The starting design is a nanobody directed at an Lrp/AsnC family transcriptional regulator from Salipiger sp.

Target sequence: MTTCVFVQIRCKPGTTYRVAEEIALKEIHSELYSTSGEWDLLVKLYVPDGADIGHYINEQLLDVTGMERSLTTLTFKAF

Starting nanobody: QVQLQESGGGLVQAGGSLRLSCAASGITFDDYLLAWYRQTPGKQRERIAIISPLGLTKYVDSVKGRFTISRDDAKNTMYLQMNSLIPEDTAVYYCNLGPLFGNLSPKFWGRGTQVTVSS

Predicted complex (target, then binder):
Amino acid sequence: MTTCVFVQIRCKPGTTYRVAEEIALKEIHSELYSTSGEWDLLVKLYVPDGADIGHYINEQLLDVTGMERSLTTLTFKAF
Amino acid sequence: QVQLQESGGGLVQAGGSLRLSCAASGITFDDYLLAWYRQTPGKQRERIAIISPLGLTKYVDSVKGRFTISRDDAKNTMYLQMNSLIPEDTAVYYCNLGPLFGNLSPKFWGRGTQVTVSS
Repeated sequence: MTTCVFVQIRCKPGTTYRVAEEIALKEIHSELYSTSGEWDLLVKLYVPDGADIGHYINEQLLDVTGMERSLTTLTFKAF
Repeated sequence: QVQLQESGGGLVQAGGSLRLSCAASGITFDDYLLAWYRQTPGKQRERIAIISPLGLTKYVDSVKGRFTISRDDAKNTMYLQMNSLIPEDTAVYYCNLGPLFGNLSPKFWGRGTQVTVSS
């Protein structure tokens, strides 16, 4: 069973669309949004069965330029 | 109505080149991701090249250095330049438009064009 994860991303000024495009080209996500407030992007993705969640997310985002910080939120149950 | 039409396919000898085109009507490229897929009988459709509105590109390893994707948004057309073709490149090639934001299901597909590479 794959694990649903949300990643919120804060981008360097002026880089949000480039960061969004770099993520989209990886084809790792099911949904991608620009957001207001403290975070600039919201990514919904599913971590493959058997993968270490922290390592998987880190590896996918390692080469994305323009990110300042990210916050990963695991989900336990969909209602 | 949105339509995507591929052209430029055909029969070519190994080592040769082809340039595929995909012309869109009923939609503009704008913030869409543009991609080329290919499919051989009995296998799933494979994305081989993608290009973003900003011009970022990604290729599968099997075509890197040989294929070049490009977009001409003013002409509402995208291209795939295929050089140094090998028999393993034989497939039906499809163009695809997908959204950058929101749900990322592929949105529009072309009808496909056959490329056949003879040895």

Residues are numbered sequentially along each chain, without an antibody scheme. All structures and binding outcomes here are predicted, and none is measured.

The binder's CDR2 lies against a target helix bearing Y17, R18, E21, E22 and L25, while its framework R47 forms a salt bridge with target loop residue E27. In CDR3, F101 packs against target Y17, A20, L32 and Y33, and G102 and L104 make backbone hydrogen bonds to target strand residues L32 and S30. Each variant mutates the parent, meaning the best design so far.

## S52I

In the predictions, S52I appears to compromise binding severely. The parent's S52 packs against target E21 and hydrogen-bonds to it, whereas the variant cannot be placed reliably on the target. Isoleucine lacks the hydroxyl and probably crowds this part of CDR2.

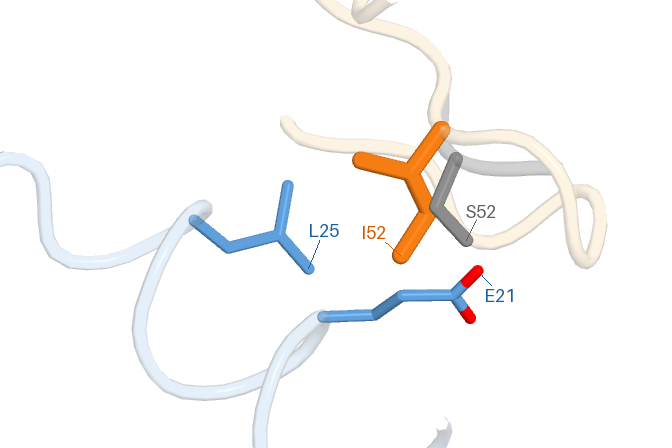
S52I near target E21 and L25, with the old side chain in gray, the new one in orange and target residues in blue. Only one of the repeated predictions is pictured each time, with dashes for its possible hydrogen bonds; the description keeps to bonds found in a majority of the models.

## L54Q

The L54Q mutant looks like an improvement in predicted binding and becomes the parent. This CDR2 position keeps its packing on target Y17 and E21 and its backbone hydrogen bond to E21, but leaves R18. Binder L56 also reaches target L25. A polar amide plausibly suits this charged helix face better than leucine.

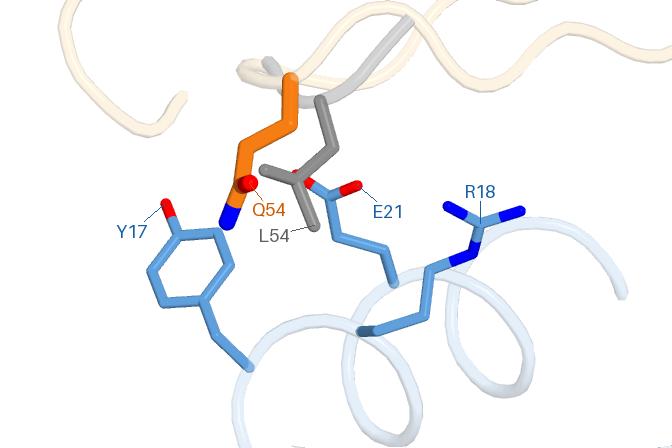
L54Q with target Y17, R18 and E21.

## S52G/L56N

The S52G/L56N variant is modelled to bind less favorably than the parent. Glycine gives up the serine's hydrogen bond to target E21. N56 adds hydrogen bonds to E21 but loses the leucine's packing on target E22 and L25. The new bonds apparently fail to compensate, although neither mutation is isolated.

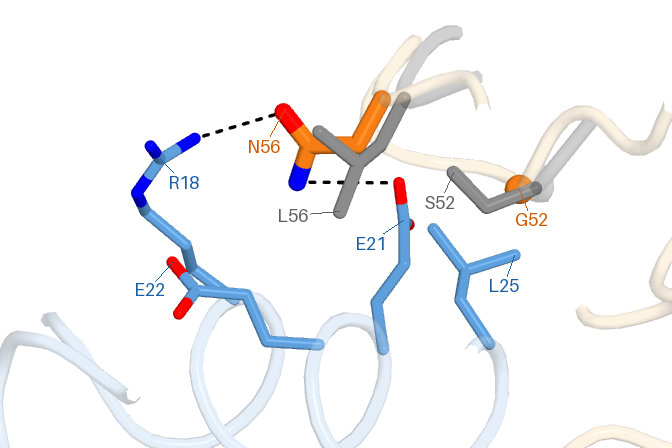
S52G/L56N with target R18, E21, E22 and L25.

## L104R

Computed against the parent, L104R is positive for binding and is carried forward. The arginine in CDR3 retains the backbone pairing with target S30, adds a hydrogen bond to the backbone of H29 and extends the packing to E27. Its length and positive charge likely suit this acidic loop, even as binder L56 loses contact with target L25.

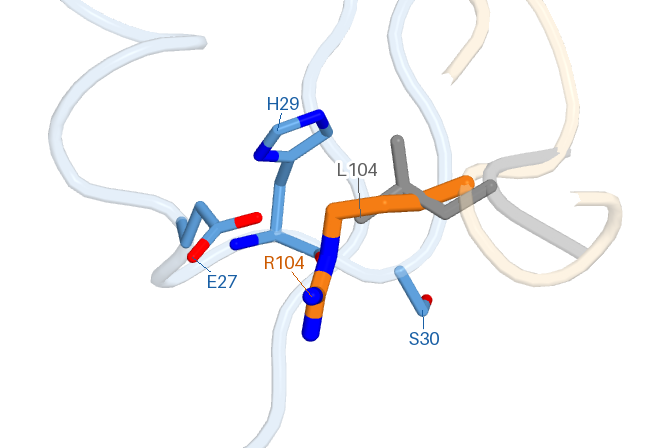
L104R with target E27, H29 and S30.

## K107M

Variant K107M shows a predicted loss in affinity. In the parent, K107 of CDR3 forms a salt bridge with target E27, which the uncharged methionine only grazes. New contacts from binder N103 to target E31 and from R104 to the E27 backbone do not seem to replace the charge pair.

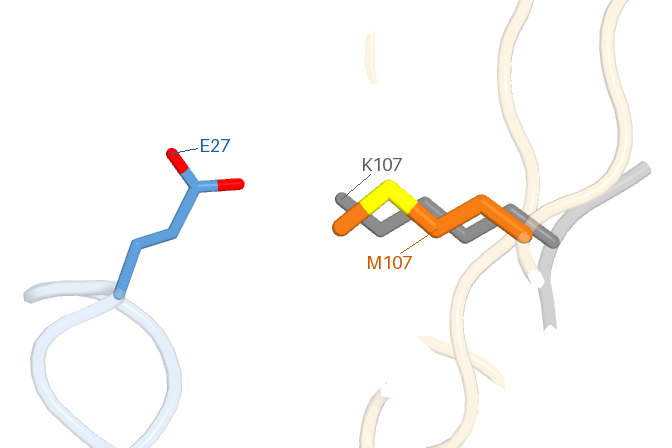
K107M with target E27.

## L56W

According to the models, L56W appears to weaken binding sharply. The leucine in CDR2 lies across target R18, E21 and E22, but tryptophan keeps only R18. The rigid indole probably fits the helix surface poorly, and a new contact between binder L100 and target Y17 does not offset this.

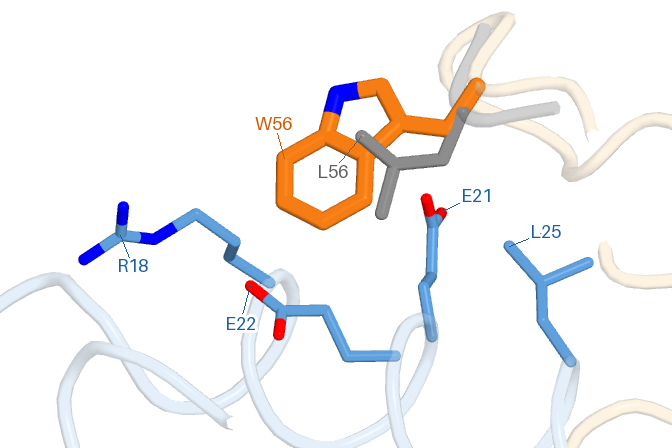
L56W with target R18, E21, E22 and L25.

## L33R/R104Y

The L33R/R104Y mutant looks like a large step backward in predicted binding. In CDR1, position 33 exchanges packing on target A24 for a salt bridge with E27. Y104 holds no lasting contact, forfeiting the arginine's hydrogen bonds to target H29 and S30, and binder R47 stops packing on E27. The binder appears to shift, and either mutation could be responsible.

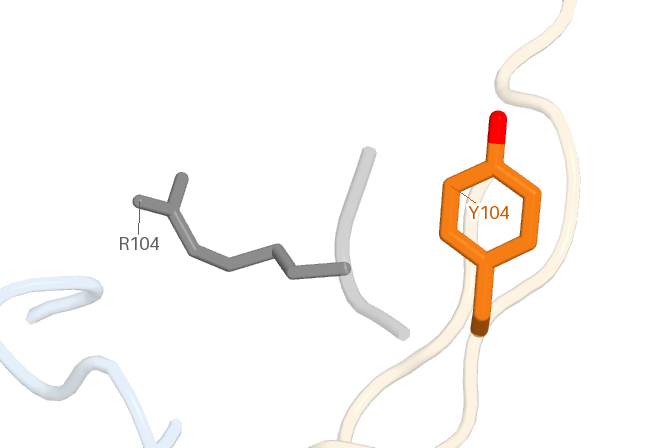
R104Y, with the old binder laid onto the new pose and no target residue close enough to be drawn.

## T57V/F101I

In the modelled complex, T57V/F101I binds less favorably than the parent. Position 57 in CDR2 only brushes target L25 with either side chain. F101 spans target Y17, A20, L32, Y33 and S34, whereas isoleucine reaches only L32. Losing the ring that bridges helix and strand is the likelier cause, though the mutations are not tested apart.

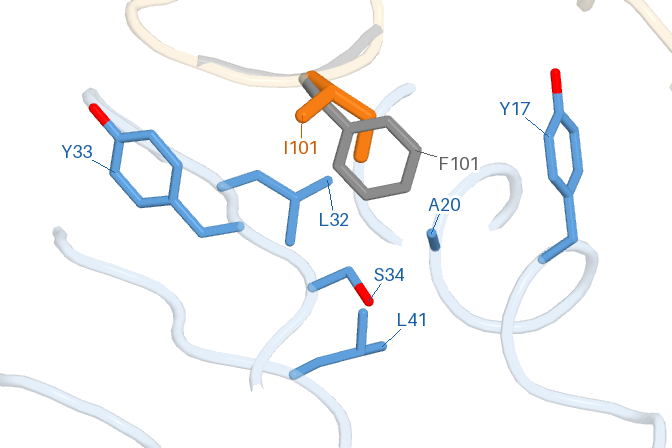
F101I with target Y17, A20, L32, Y33, S34 and L41.

## R104P

The computed outcome of R104P is negative for binding. Proline still packs on target S30 but loses the contacts with E27 and H29 and the backbone hydrogen bond to S30. With neither a backbone NH nor a long charged side chain, it is probably unable to hold the strand edge as arginine does.

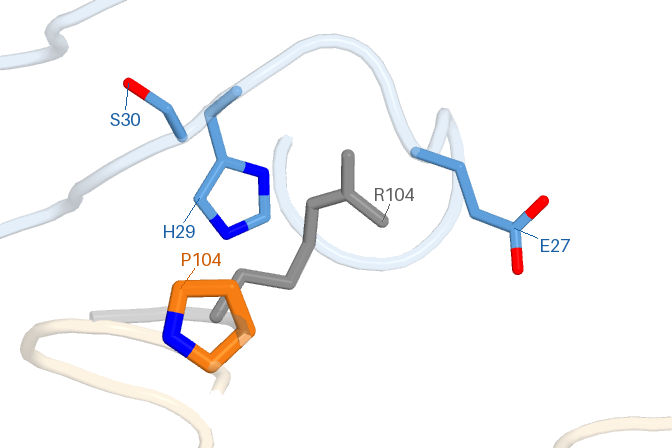
R104P with target E27, H29 and S30.

## G102Y

Variant G102Y gives a large predicted drop in affinity. The glycine's backbone hydrogen bond to target L32 disappears, and tyrosine finds no stable contact. Nearby, binder F101 leaves target Y33 and R104 leaves E27. This suggests that CDR3 needs glycine's small size or flexibility to lie against the strand.

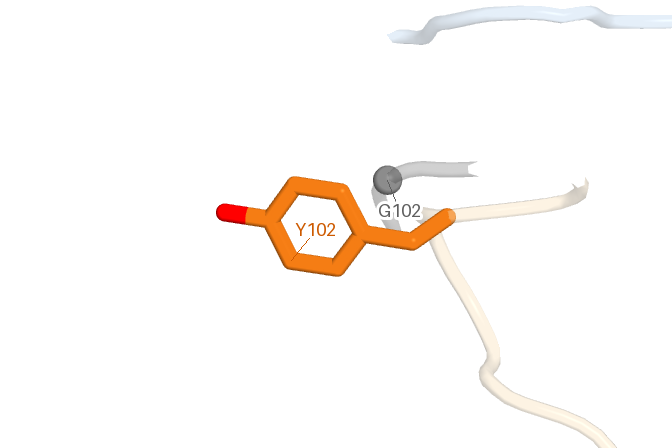
G102Y, with the old binder laid onto the new pose and no target residue close enough to be drawn.

## I50V

By prediction, I50V appears to be neutral, and the parent is retained. Both side chains pack on target L25, so a slightly shorter hydrophobic residue seems adequate at this CDR2 position. Binder L56 loses its contacts with target E21 and E22 at no evident cost.

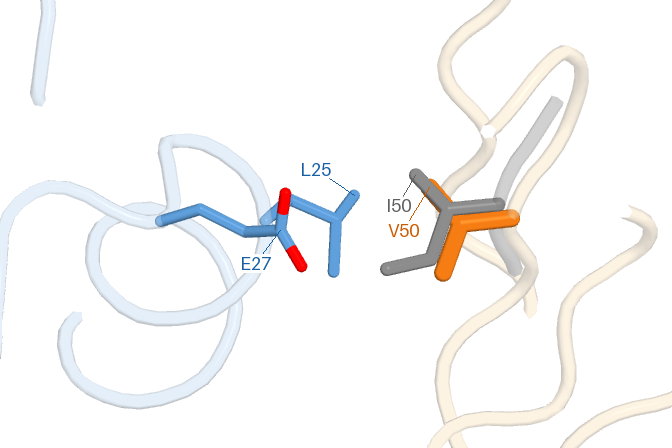
I50V with target L25 and E27.

## S52H/L100Y

The S52H/L100Y mutant looks like a major setback in predicted binding. Binder S52 and L100 both contact target E21 in the parent, and with rings at both positions no dependable binding mode emerges. Crowding at 52 would agree with the S52I result, but the tyrosine may also contribute.

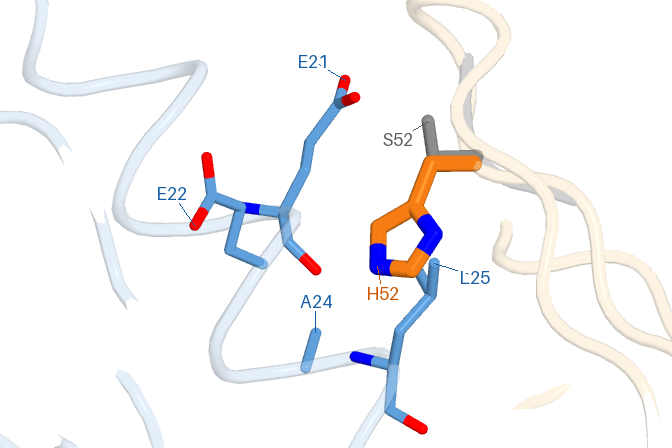
S52H, with the variant laid onto the earlier design's pose, near target E21, E22, A24 and L25.

## L56R

The L56R variant is modelled to bind about as favorably as the parent and is not carried forward. Leucine's packing on target E21 and E22 gives way to a salt bridge with E21, but the arginine also rests against the like-charged target R18. Attraction and repulsion may roughly cancel.

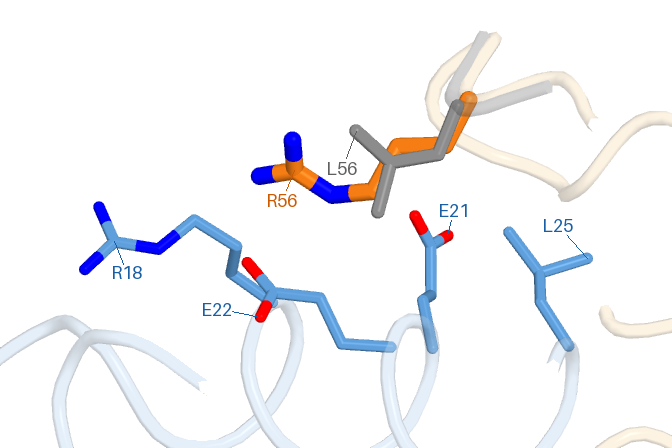
L56R with target R18, E21, E22 and L25.

## N103R/P106D

Computed against the parent, N103R/P106D is positive for binding, and both CDR3 mutations are carried forward. N103 only skims target S30, E31 and Y33, whereas R103 packs on E31, a plausible charge match although no salt bridge is seen. Position 106 has no persistent contact before or after. Binder D31 and Q54 gain contacts with target Y17, while binder K58 leaves L25. The improvement cannot be assigned to either mutation alone.

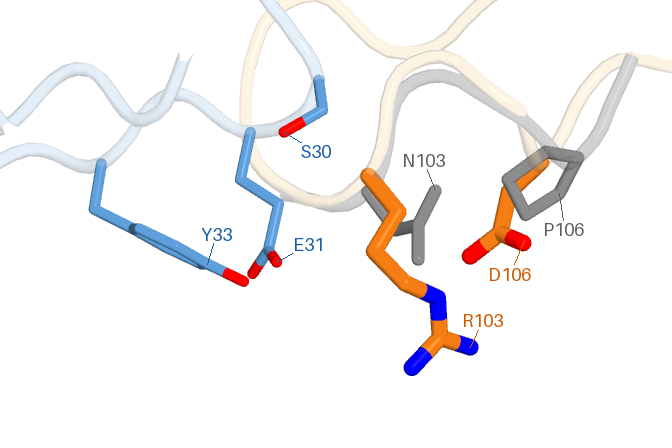
N103R/P106D with target S30, E31 and Y33.

## L100A

Variant L100A shows an expected loss in affinity. The leucine in CDR3 covers target Y17, A20 and E21, while alanine makes only a backbone hydrogen bond to H29. Binder D31 also leaves target Y17, and binder K58 approaches the like-charged target K26. Removing this hydrophobic bulk probably lets the binder slide.

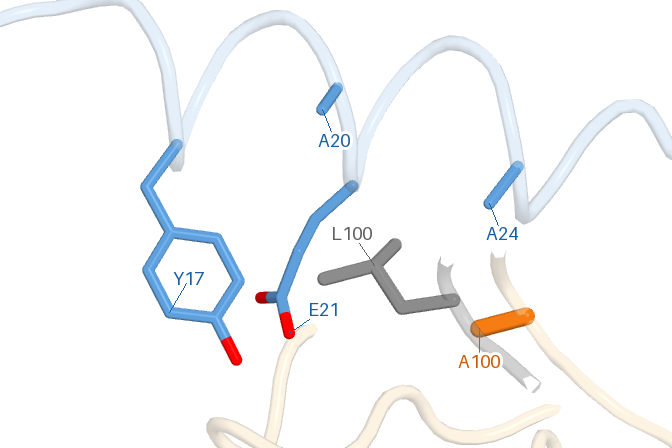
L100A with target Y17, A20, E21 and A24.

## L100E

In the predictions, L100E appears to compromise binding severely, leaving no credible placement on the target. Glutamate would put a negative charge beside target E21 and against the nonpolar surfaces of Y17 and A20. That mismatch may explain why it fares worse than alanine.

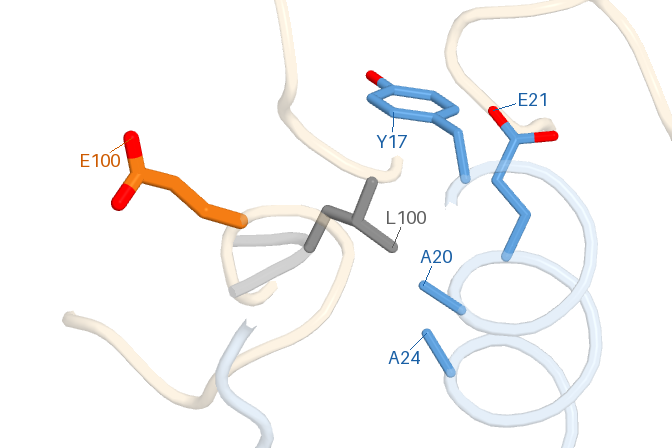
L100E, with the variant laid onto the earlier design's pose, near target Y17, A20, E21 and A24.

## Final design and target preferences

The best design carries L54Q/N103R/L104R/P106D. It is predicted to bind far better than the start, with a confidently modelled interface.

Final nanobody: QVQLQESGGGLVQAGGSLRLSCAASGITFDDYLLAWYRQTPGKQRERIAIISPQGLTKYVDSVKGRFTISRDDAKNTMYLQMNSLIPEDTAVYYCNLGPLFGRRSDKFWGRGTQVTVSS

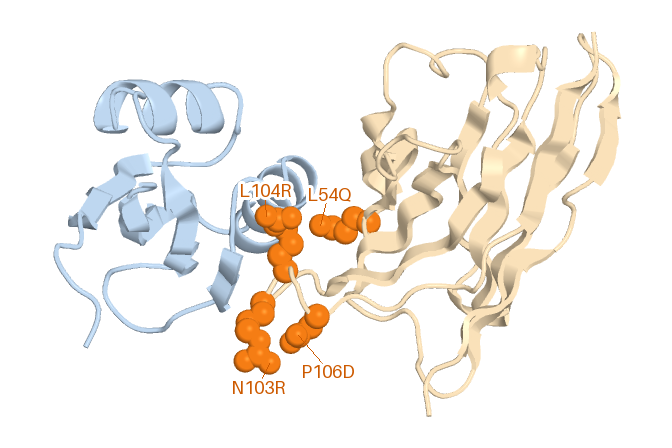
The final complex, with the target in pale blue, the binder in pale orange and side chains that differ from the start as orange spheres.

Along the target helix, the predictions favor small, polar S52 and polar Q54 on the binder, both hydrogen-bonded to target E21. Binder L100 supplies hydrophobic cover for target Y17 and A20, and aromatic F101 likely serves to bridge helix and strand. Position 50 accepts isoleucine or valine against target L25, and position 56 accepts leucine or arginine.

At the target strand, the models favor glycine at binder position 102 and intact backbone pairing with target L32 and S30. Around target E27 they favor positive side chains, supplied by binder R47, R104 and K107. Binder R103 beside target E31 fits this pattern, although it is tested only with P106D.

The predictions disfavor bulk at binder positions 52 and 102, tryptophan at 56, alanine or glutamate at 100, proline at 104 and loss of the charge at 107.